# Shaping a minibinder for 3-hydroxyacyl-ACP dehydratase

The target is 3-hydroxyacyl-ACP dehydratase from Bacteroidia, an enzyme of fatty acid synthesis, or possibly one domain of it.

Target sequence: MLLNKLYTYEQVESELPSTLKFKVSINAGHEIFEGHFPGNPITPGVCQMEMVKEILSDHLSQDLFFNSISDMKFISMWEPKESELVFVDIAHKMTEDVYKINAKIYGESTVYFKLKGNANVSE

Starting 75-residue binder: MPDEDITEEEFRRLIREPMSREENIRMAIRILRENPDSLRRIIAADYFLMRANAEDEEEAEELAREYLERFKRAQ

The two are predicted to dock like this:
């Protein structure tokens, strides 16, 4: 789990009733940053995708996995030392045992990542 | 018993497979599902996710070289 190693999170109040909002603290000292990139830590894109899945799974107390991703955009580089706190918005809807997910990772004035996808619950 | 991680030989083989954008994204998802705590799996999965967004073969080749080097250094 990246949770509690790369990042920690807490739920905060969302201004949108259909959207969960989380505040995320990134561990800029995590070993992944030694090689990504030496002297210039940048949060890997795959970690951002995994973070969305892990946070929602932990929040719902369900083991989720992405079965498809219909849209994925890396908008700005997330530099952990310049943005140690970010927000994650997750909108989700259950239809026929599949979660349709729409998520965004962003800072005060910068959007880092957007994702639309579908996740199943693991048995 | 130690869990087997993705090997350098396996990663090199996967890099050489021609894949669409969607196939690259599914590969990234699959690699992480097996062990999201593995530094080597994080590196390999991130390669496929970044390759899915690469605009041409020159960019994809540069990504492959950079990520393979990082993969080899990771334990």

The site spans the target's helical residues around V46, strand residues from F65 to F74, the H36 loop and the N-terminus. All structures, and all gains, losses and ties, are computed estimates rather than measurements. Each variant is built on the best design so far, the incumbent, and compared with it. Mutations always belong to the binder.

## The central helix and its neighbors

What do A45L and D46E do together? In binder helix 3, A45 touches target V46, while D46 rests against target P44 and V46 and hydrogen-bonds to the backbone of G45 and V46. The variant is predicted to bind far worse, with no reliable placement on the target. Both side chains grow, so crowding is plausible, but their effects cannot be separated.

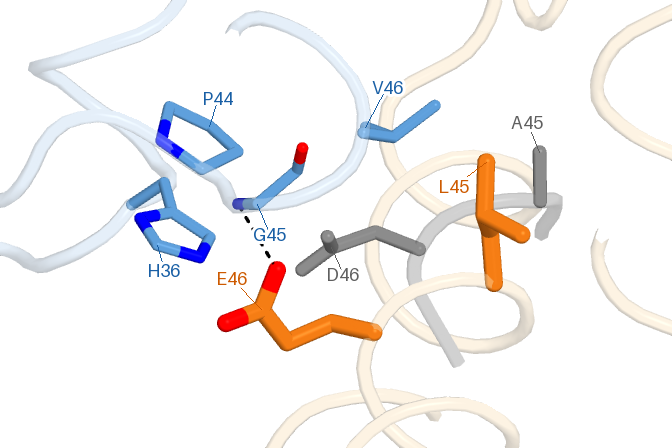
D46E and A45L near target H36, P44, G45 and V46, with old side chains gray, new ones orange and target residues blue. Dashes in these pictures mark polar contacts in a single prediction; the text follows the consensus of the predictions, so the two can differ.

How does the combination R21V, A45Y and M50T fare? R21 hydrogen-bonds to the backbone of target M72, A45 meets target V46, and M50 lies against target F74. It scores far below the incumbent and finds no convincing pose. Tyrosine may be too bulky at 45, though either other mutation could contribute.

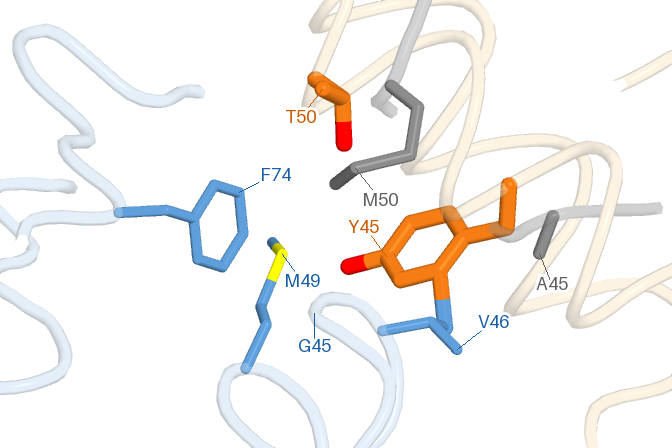
A45Y and M50T near target G45, V46, M49 and F74.

What follows from L32E alone? L32, in binder helix 2, contacts target V46 and E50. Predicted binding is worse. The glutamate still reaches V46 but sits close to E50, so repulsion between negative charges is the likely cost. The salt bridge from binder D37 to target K5 also disappears.

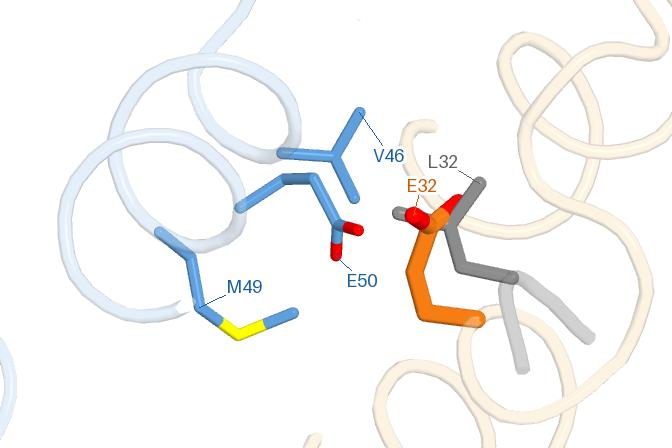
L32E beside target V46, M49 and E50.

## The edges of the interface

What happens with R21E, P36R and Y67F? R21 bonds to the target's M72 backbone, P36 grazes target M1, L2 and E50, and Y67 brushes target H36. The variant scores about level with the incumbent, which stays. None of the new residues holds a steady contact, suggesting that the R21 hydrogen bond is dispensable.

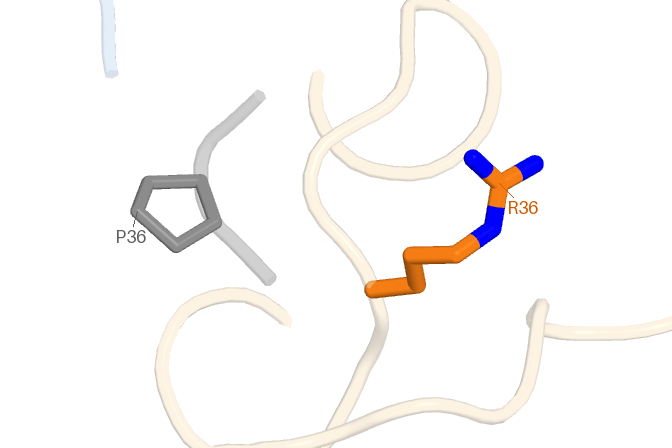
P36R, with the old binder laid onto the new pose and no target residue close enough to draw.

Where do R26Q and N53M lead? R26, in helix 2, hydrogen-bonds to the backbone of target N67, and N53, in helix 3, lightly touches target M72 and F74. This pair is predicted to bind better and becomes the incumbent. Q26 keeps the hydrogen bond without a charge, while M53 only skims M72. These contacts do not explain the gain.

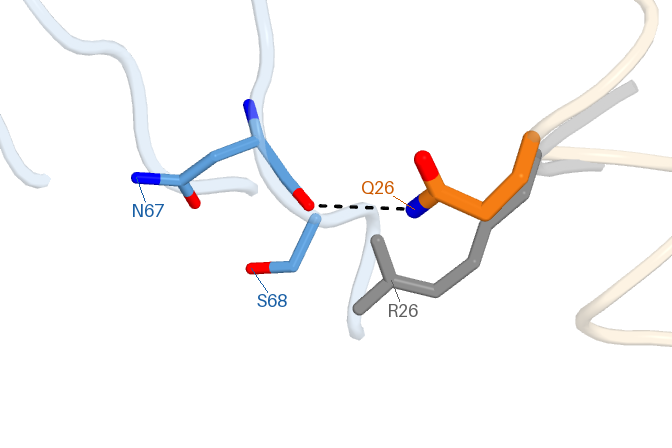
R26Q beside target N67 and S68.

What is the effect of R70H? In the incumbent, R70 of helix 4 makes only glancing contact with target G35, H36 and F37. The variant scores above the incumbent and replaces it. H70 nestles against G35 and H36 and hydrogen-bonds to the G35 backbone, while binder D46 gains a bond to target H36. A more compact side chain probably lets this loop settle against the binder.

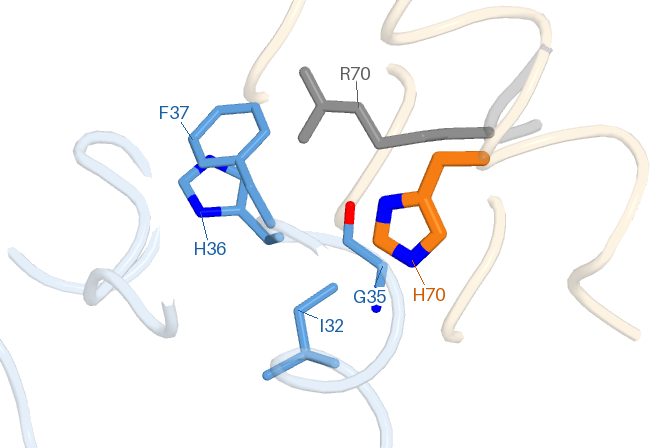
R70H beside target I32, G35, H36 and F37.

## Around target V46 and F37

How do L32F and M53L compare? L32 lies on target V46 and E50, and M53 now rests on target F74. Together they are predicted to bind worse. F32 adds target L2 and L53 adds target M72, but binder I29, R33 and D37 lose contacts with target F66, F65 and M1, respectively. The ring may displace helix 2, although its effect is not isolated.

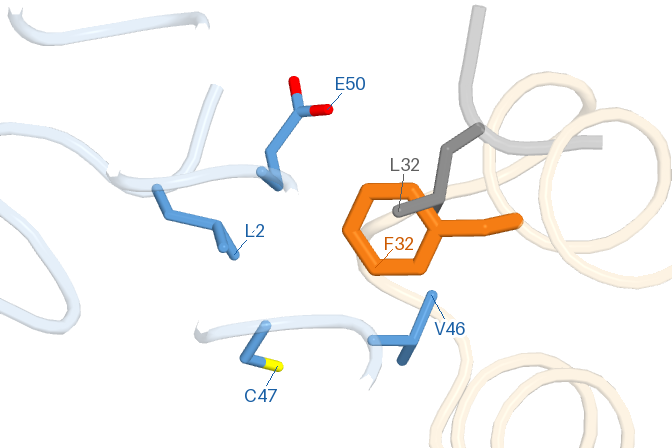
L32F beside target L2, V46, C47 and E50.

What comes of L32I, E66Q and H70I? L32 touches target V46 and E50, E66 touches target F37, and H70 lies against target G35 and H36, bonding to the G35 backbone. Predicted binding is better, and all three mutations carry forward. Binder I32 and Q66 keep their partners, I70 contacts G35 and F37 without the hydrogen bond, and binder I43 gains target I32. Less polar surroundings may suit F37, but no single mutation can take the credit.

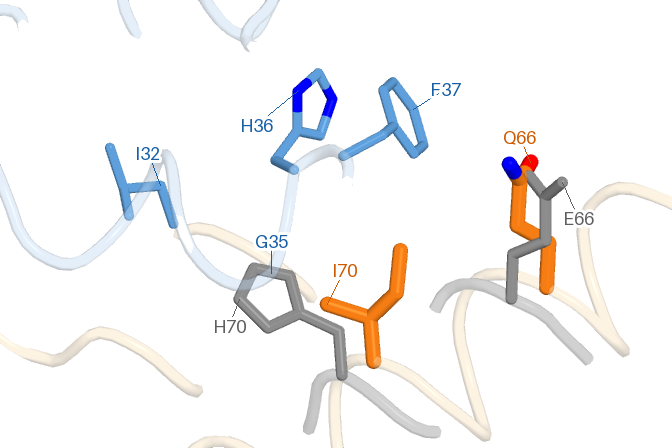
H70I and E66Q near target I32, G35, H36 and F37.

What changes with R33V and I70W? R33 leans on target F65 and hydrogen-bonds to target S122, while I70 covers target G35 and F37. The variant falls below the incumbent. V33 keeps only F65, and W70 trades target F37 for I32 and H36. The bond from binder D46 to target H36 is lost, hinting that tryptophan disturbs the fit around the loop.

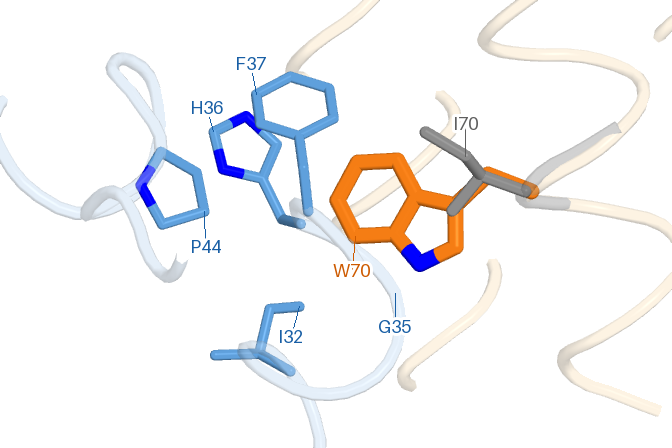
I70W near target I32, G35, H36, F37 and P44.

How does I32V perform alongside Q66W? Binder I32 sits against target V46 and E50, and Q66 against target F37. This variant is predicted to bind worse. V32 retains both partners with a smaller side chain, while W66 has no stable contact. Thinner packing or the loss at F37 could account for it.

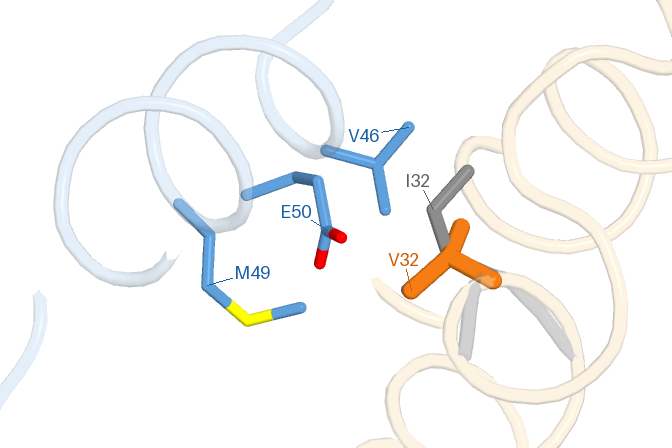
I32V beside target V46, M49 and E50.

## The strand side and the center

What about E22R and R33H, both in helix 2? E22 just brushes target I69, and R33 engages target F65 and S122. The score is essentially unchanged, so the incumbent remains. R22 makes no lasting contact, and H33 keeps F65 without bonding to S122. That hydrogen bond appears to matter little.

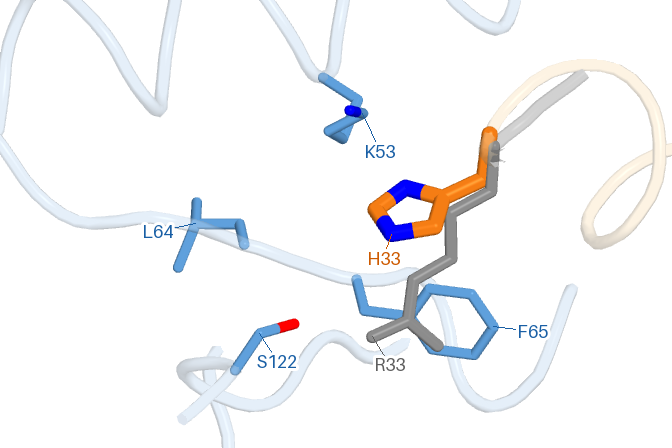
R33H near target K53, L64, F65 and S122.

What results from I29L, D46L and I70V? I29 contacts target M49, F66 and I69, and I70 contacts target G35 and F37. D46 sits on target P44 and V46, bonding to H36 and the G45 and V46 backbone. The trio scores far below the incumbent and cannot be placed reliably. Leucine at 46 is the main suspect, since its side chain cannot accept hydrogen bonds.

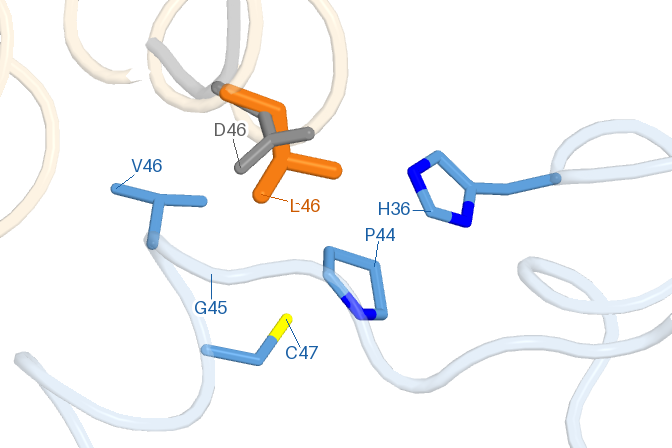
D46L near target H36, P44, G45, V46 and C47, with the variant laid onto the earlier design's pose.

How do P36Y, M50L and M53V play out? P36, in the binder's loop, touches target L2, and both methionines touch target F74. They are predicted to bind worse. L50 and V53 still reach F74. Y36 contacts target M1 and bonds to its backbone, but binder D37 stops nestling against target M1 and K5. The tyrosine may merely displace its neighbor, or the shorter side chains may cover F74 less well.

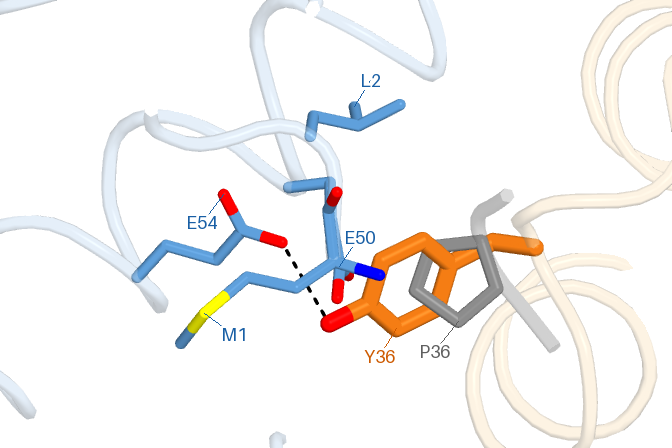
P36Y near target M1, L2, E50 and E54.

## Facing target G45 and V46

What does D46A do by itself? The aspartate touches target P44 and V46 and hydrogen-bonds to target H36 and the G45 and V46 backbone. Alanine scores below the incumbent. It loses these bonds and only grazes P44 and V46. The carboxylate probably accepts hydrogen bonds from backbone NH groups at the start of the target's helix, a favorable place for negative charge.

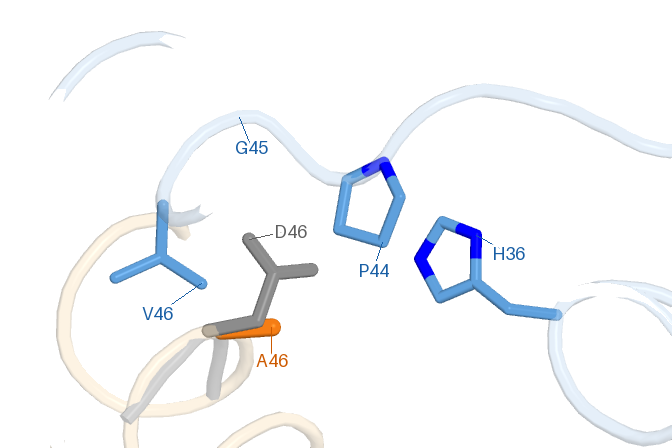
D46A beside target H36, P44, G45 and V46.

And D46L by itself? It replaces the same aspartate, bonded to target H36, G45 and V46, with a nonpolar group of similar size. Predicted binding is far worse, and no dependable pose emerges. Unlike alanine, leucine may shield these polar groups from water while offering them no partner. This mutation alone is enough to explain the earlier result with I29L and I70V.

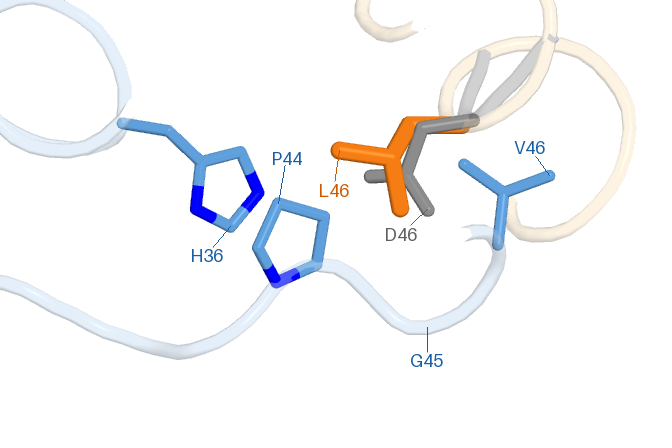
D46L near target H36, P44, G45 and V46, with the variant laid onto the earlier design's pose.

What is the outcome of L49S with R73F? L49, in helix 3, fits among target V46, M49, M72 and F74, whereas R73 only skims target P38. The variant lands far below the incumbent. S49 scarcely reaches the hydrophobic patch, and F73 finds no steady partner. Leaving that patch unfilled is the likelier cause, since R73 has little contact to lose.

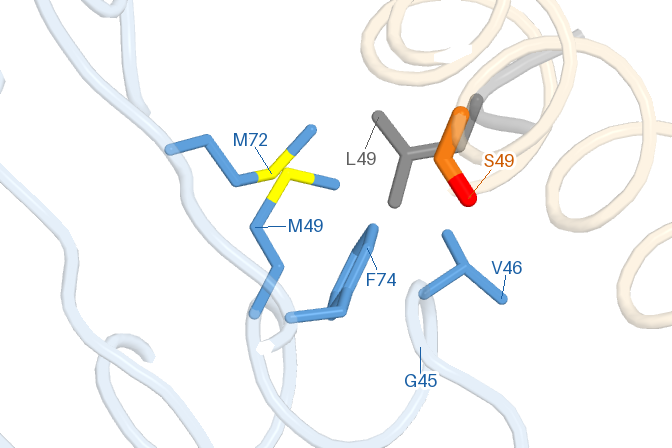
L49S near target G45, V46, M49, M72 and F74.

How do D46R and I70W behave together? D46 bonds to target H36, G45 and V46, and I70 rests on target G35 and F37. The pair is predicted to bind far worse, with no trustworthy pose. The earlier variant containing W70 still docks, which points toward arginine, a long, positive hydrogen-bond donor where an acceptor seems needed.

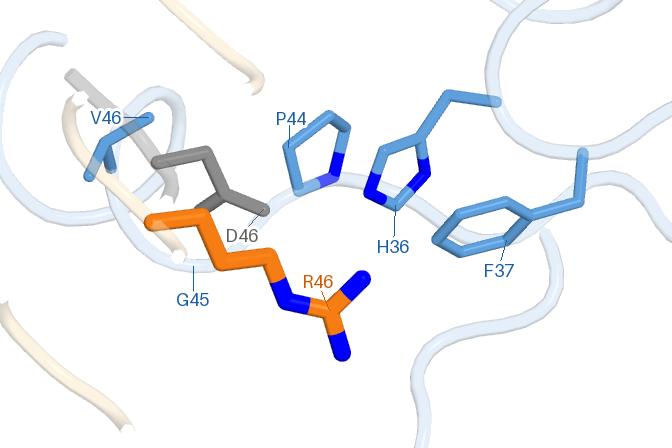
D46R near target H36, F37, P44, G45 and V46.

What happens when D46L is paired with L49Y? D46 makes the hydrogen bonds around target G45, and L49 contacts target V46, M49, M72 and F74. The variant scores far below the incumbent and docks differently. L46 moves to target V46 and E50, while Y49 lies among target I32, H36, P44, V46 and C47 and bonds to H36. The new contacts apparently cannot make up for the original arrangement.

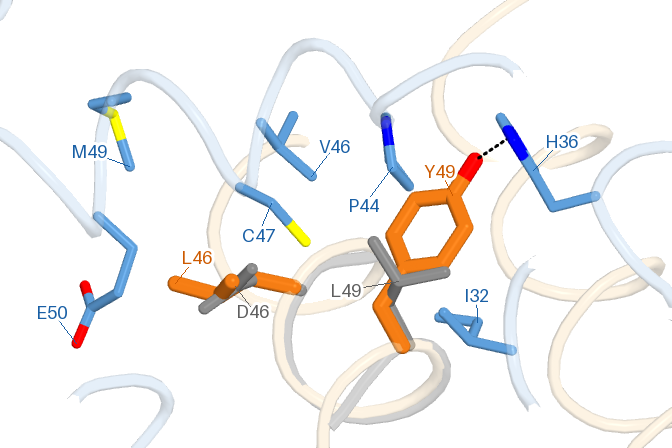
L49Y and D46L near target I32, H36, P44, V46, C47, M49 and E50, with the old binder laid onto the new pose.

## Helix 4 and the H36 loop

What do Q66M and Y67N bring? Q66 touches target F37, and Y67 now lies against target H36 and hydrogen-bonds to it. The prediction is for worse binding. M66 keeps F37, but N67 has no consistent contact, and binder D46 loses its bond to H36. The tyrosine ring may help hold that histidine in place, though Q66M could share the cost.

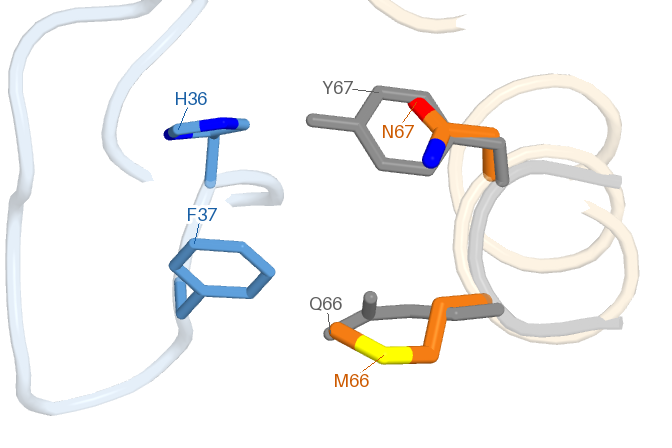
Q66M and Y67N beside target H36 and F37.

## What this target wants

The best design carries R26Q, L32I, N53M, E66Q and R70I, the last by way of histidine. It is predicted to bind far better than the start, with a confidently modelled interface.

Final sequence: MPDEDITEEEFRRLIREPMSREENIQMAIRIIRENPDSLRRIIAADYFLMRAMAEDEEEAEELARQYLEIFKRAQ

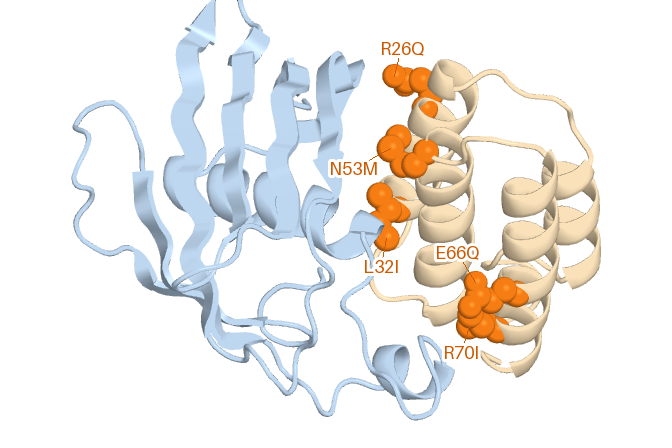
The whole final complex, with the target pale blue, the binder pale orange and side chains that differ from the start as orange spheres.

The predictions favor aspartate at binder position 46, hydrogen-bonding to target H36 and the G45 and V46 backbone. Every variant that replaces it scores lower. Around it, they favor small A45 against target V46 and leucine at 49 in the patch of target V46, M49, M72 and F74, with binder M50 and M53 covering F74.

In helix 2, the favored design has isoleucine at 29 and 32 and glutamine at 26 for the target's N67 backbone. In helix 4, it offers Q66, Y67 and I70 to the target's G35 to F37 loop. Many of these preferences are inferred from combined mutations. Binder positions 21, 22 and 33 appear more tolerant.

The predictions argue against negative charge at 32 beside target E50, and against leucine or arginine at 46. More tentatively, they disfavor bulk at 45, large rings at 32, 66 and 70, and small polar residues at 49 and 67.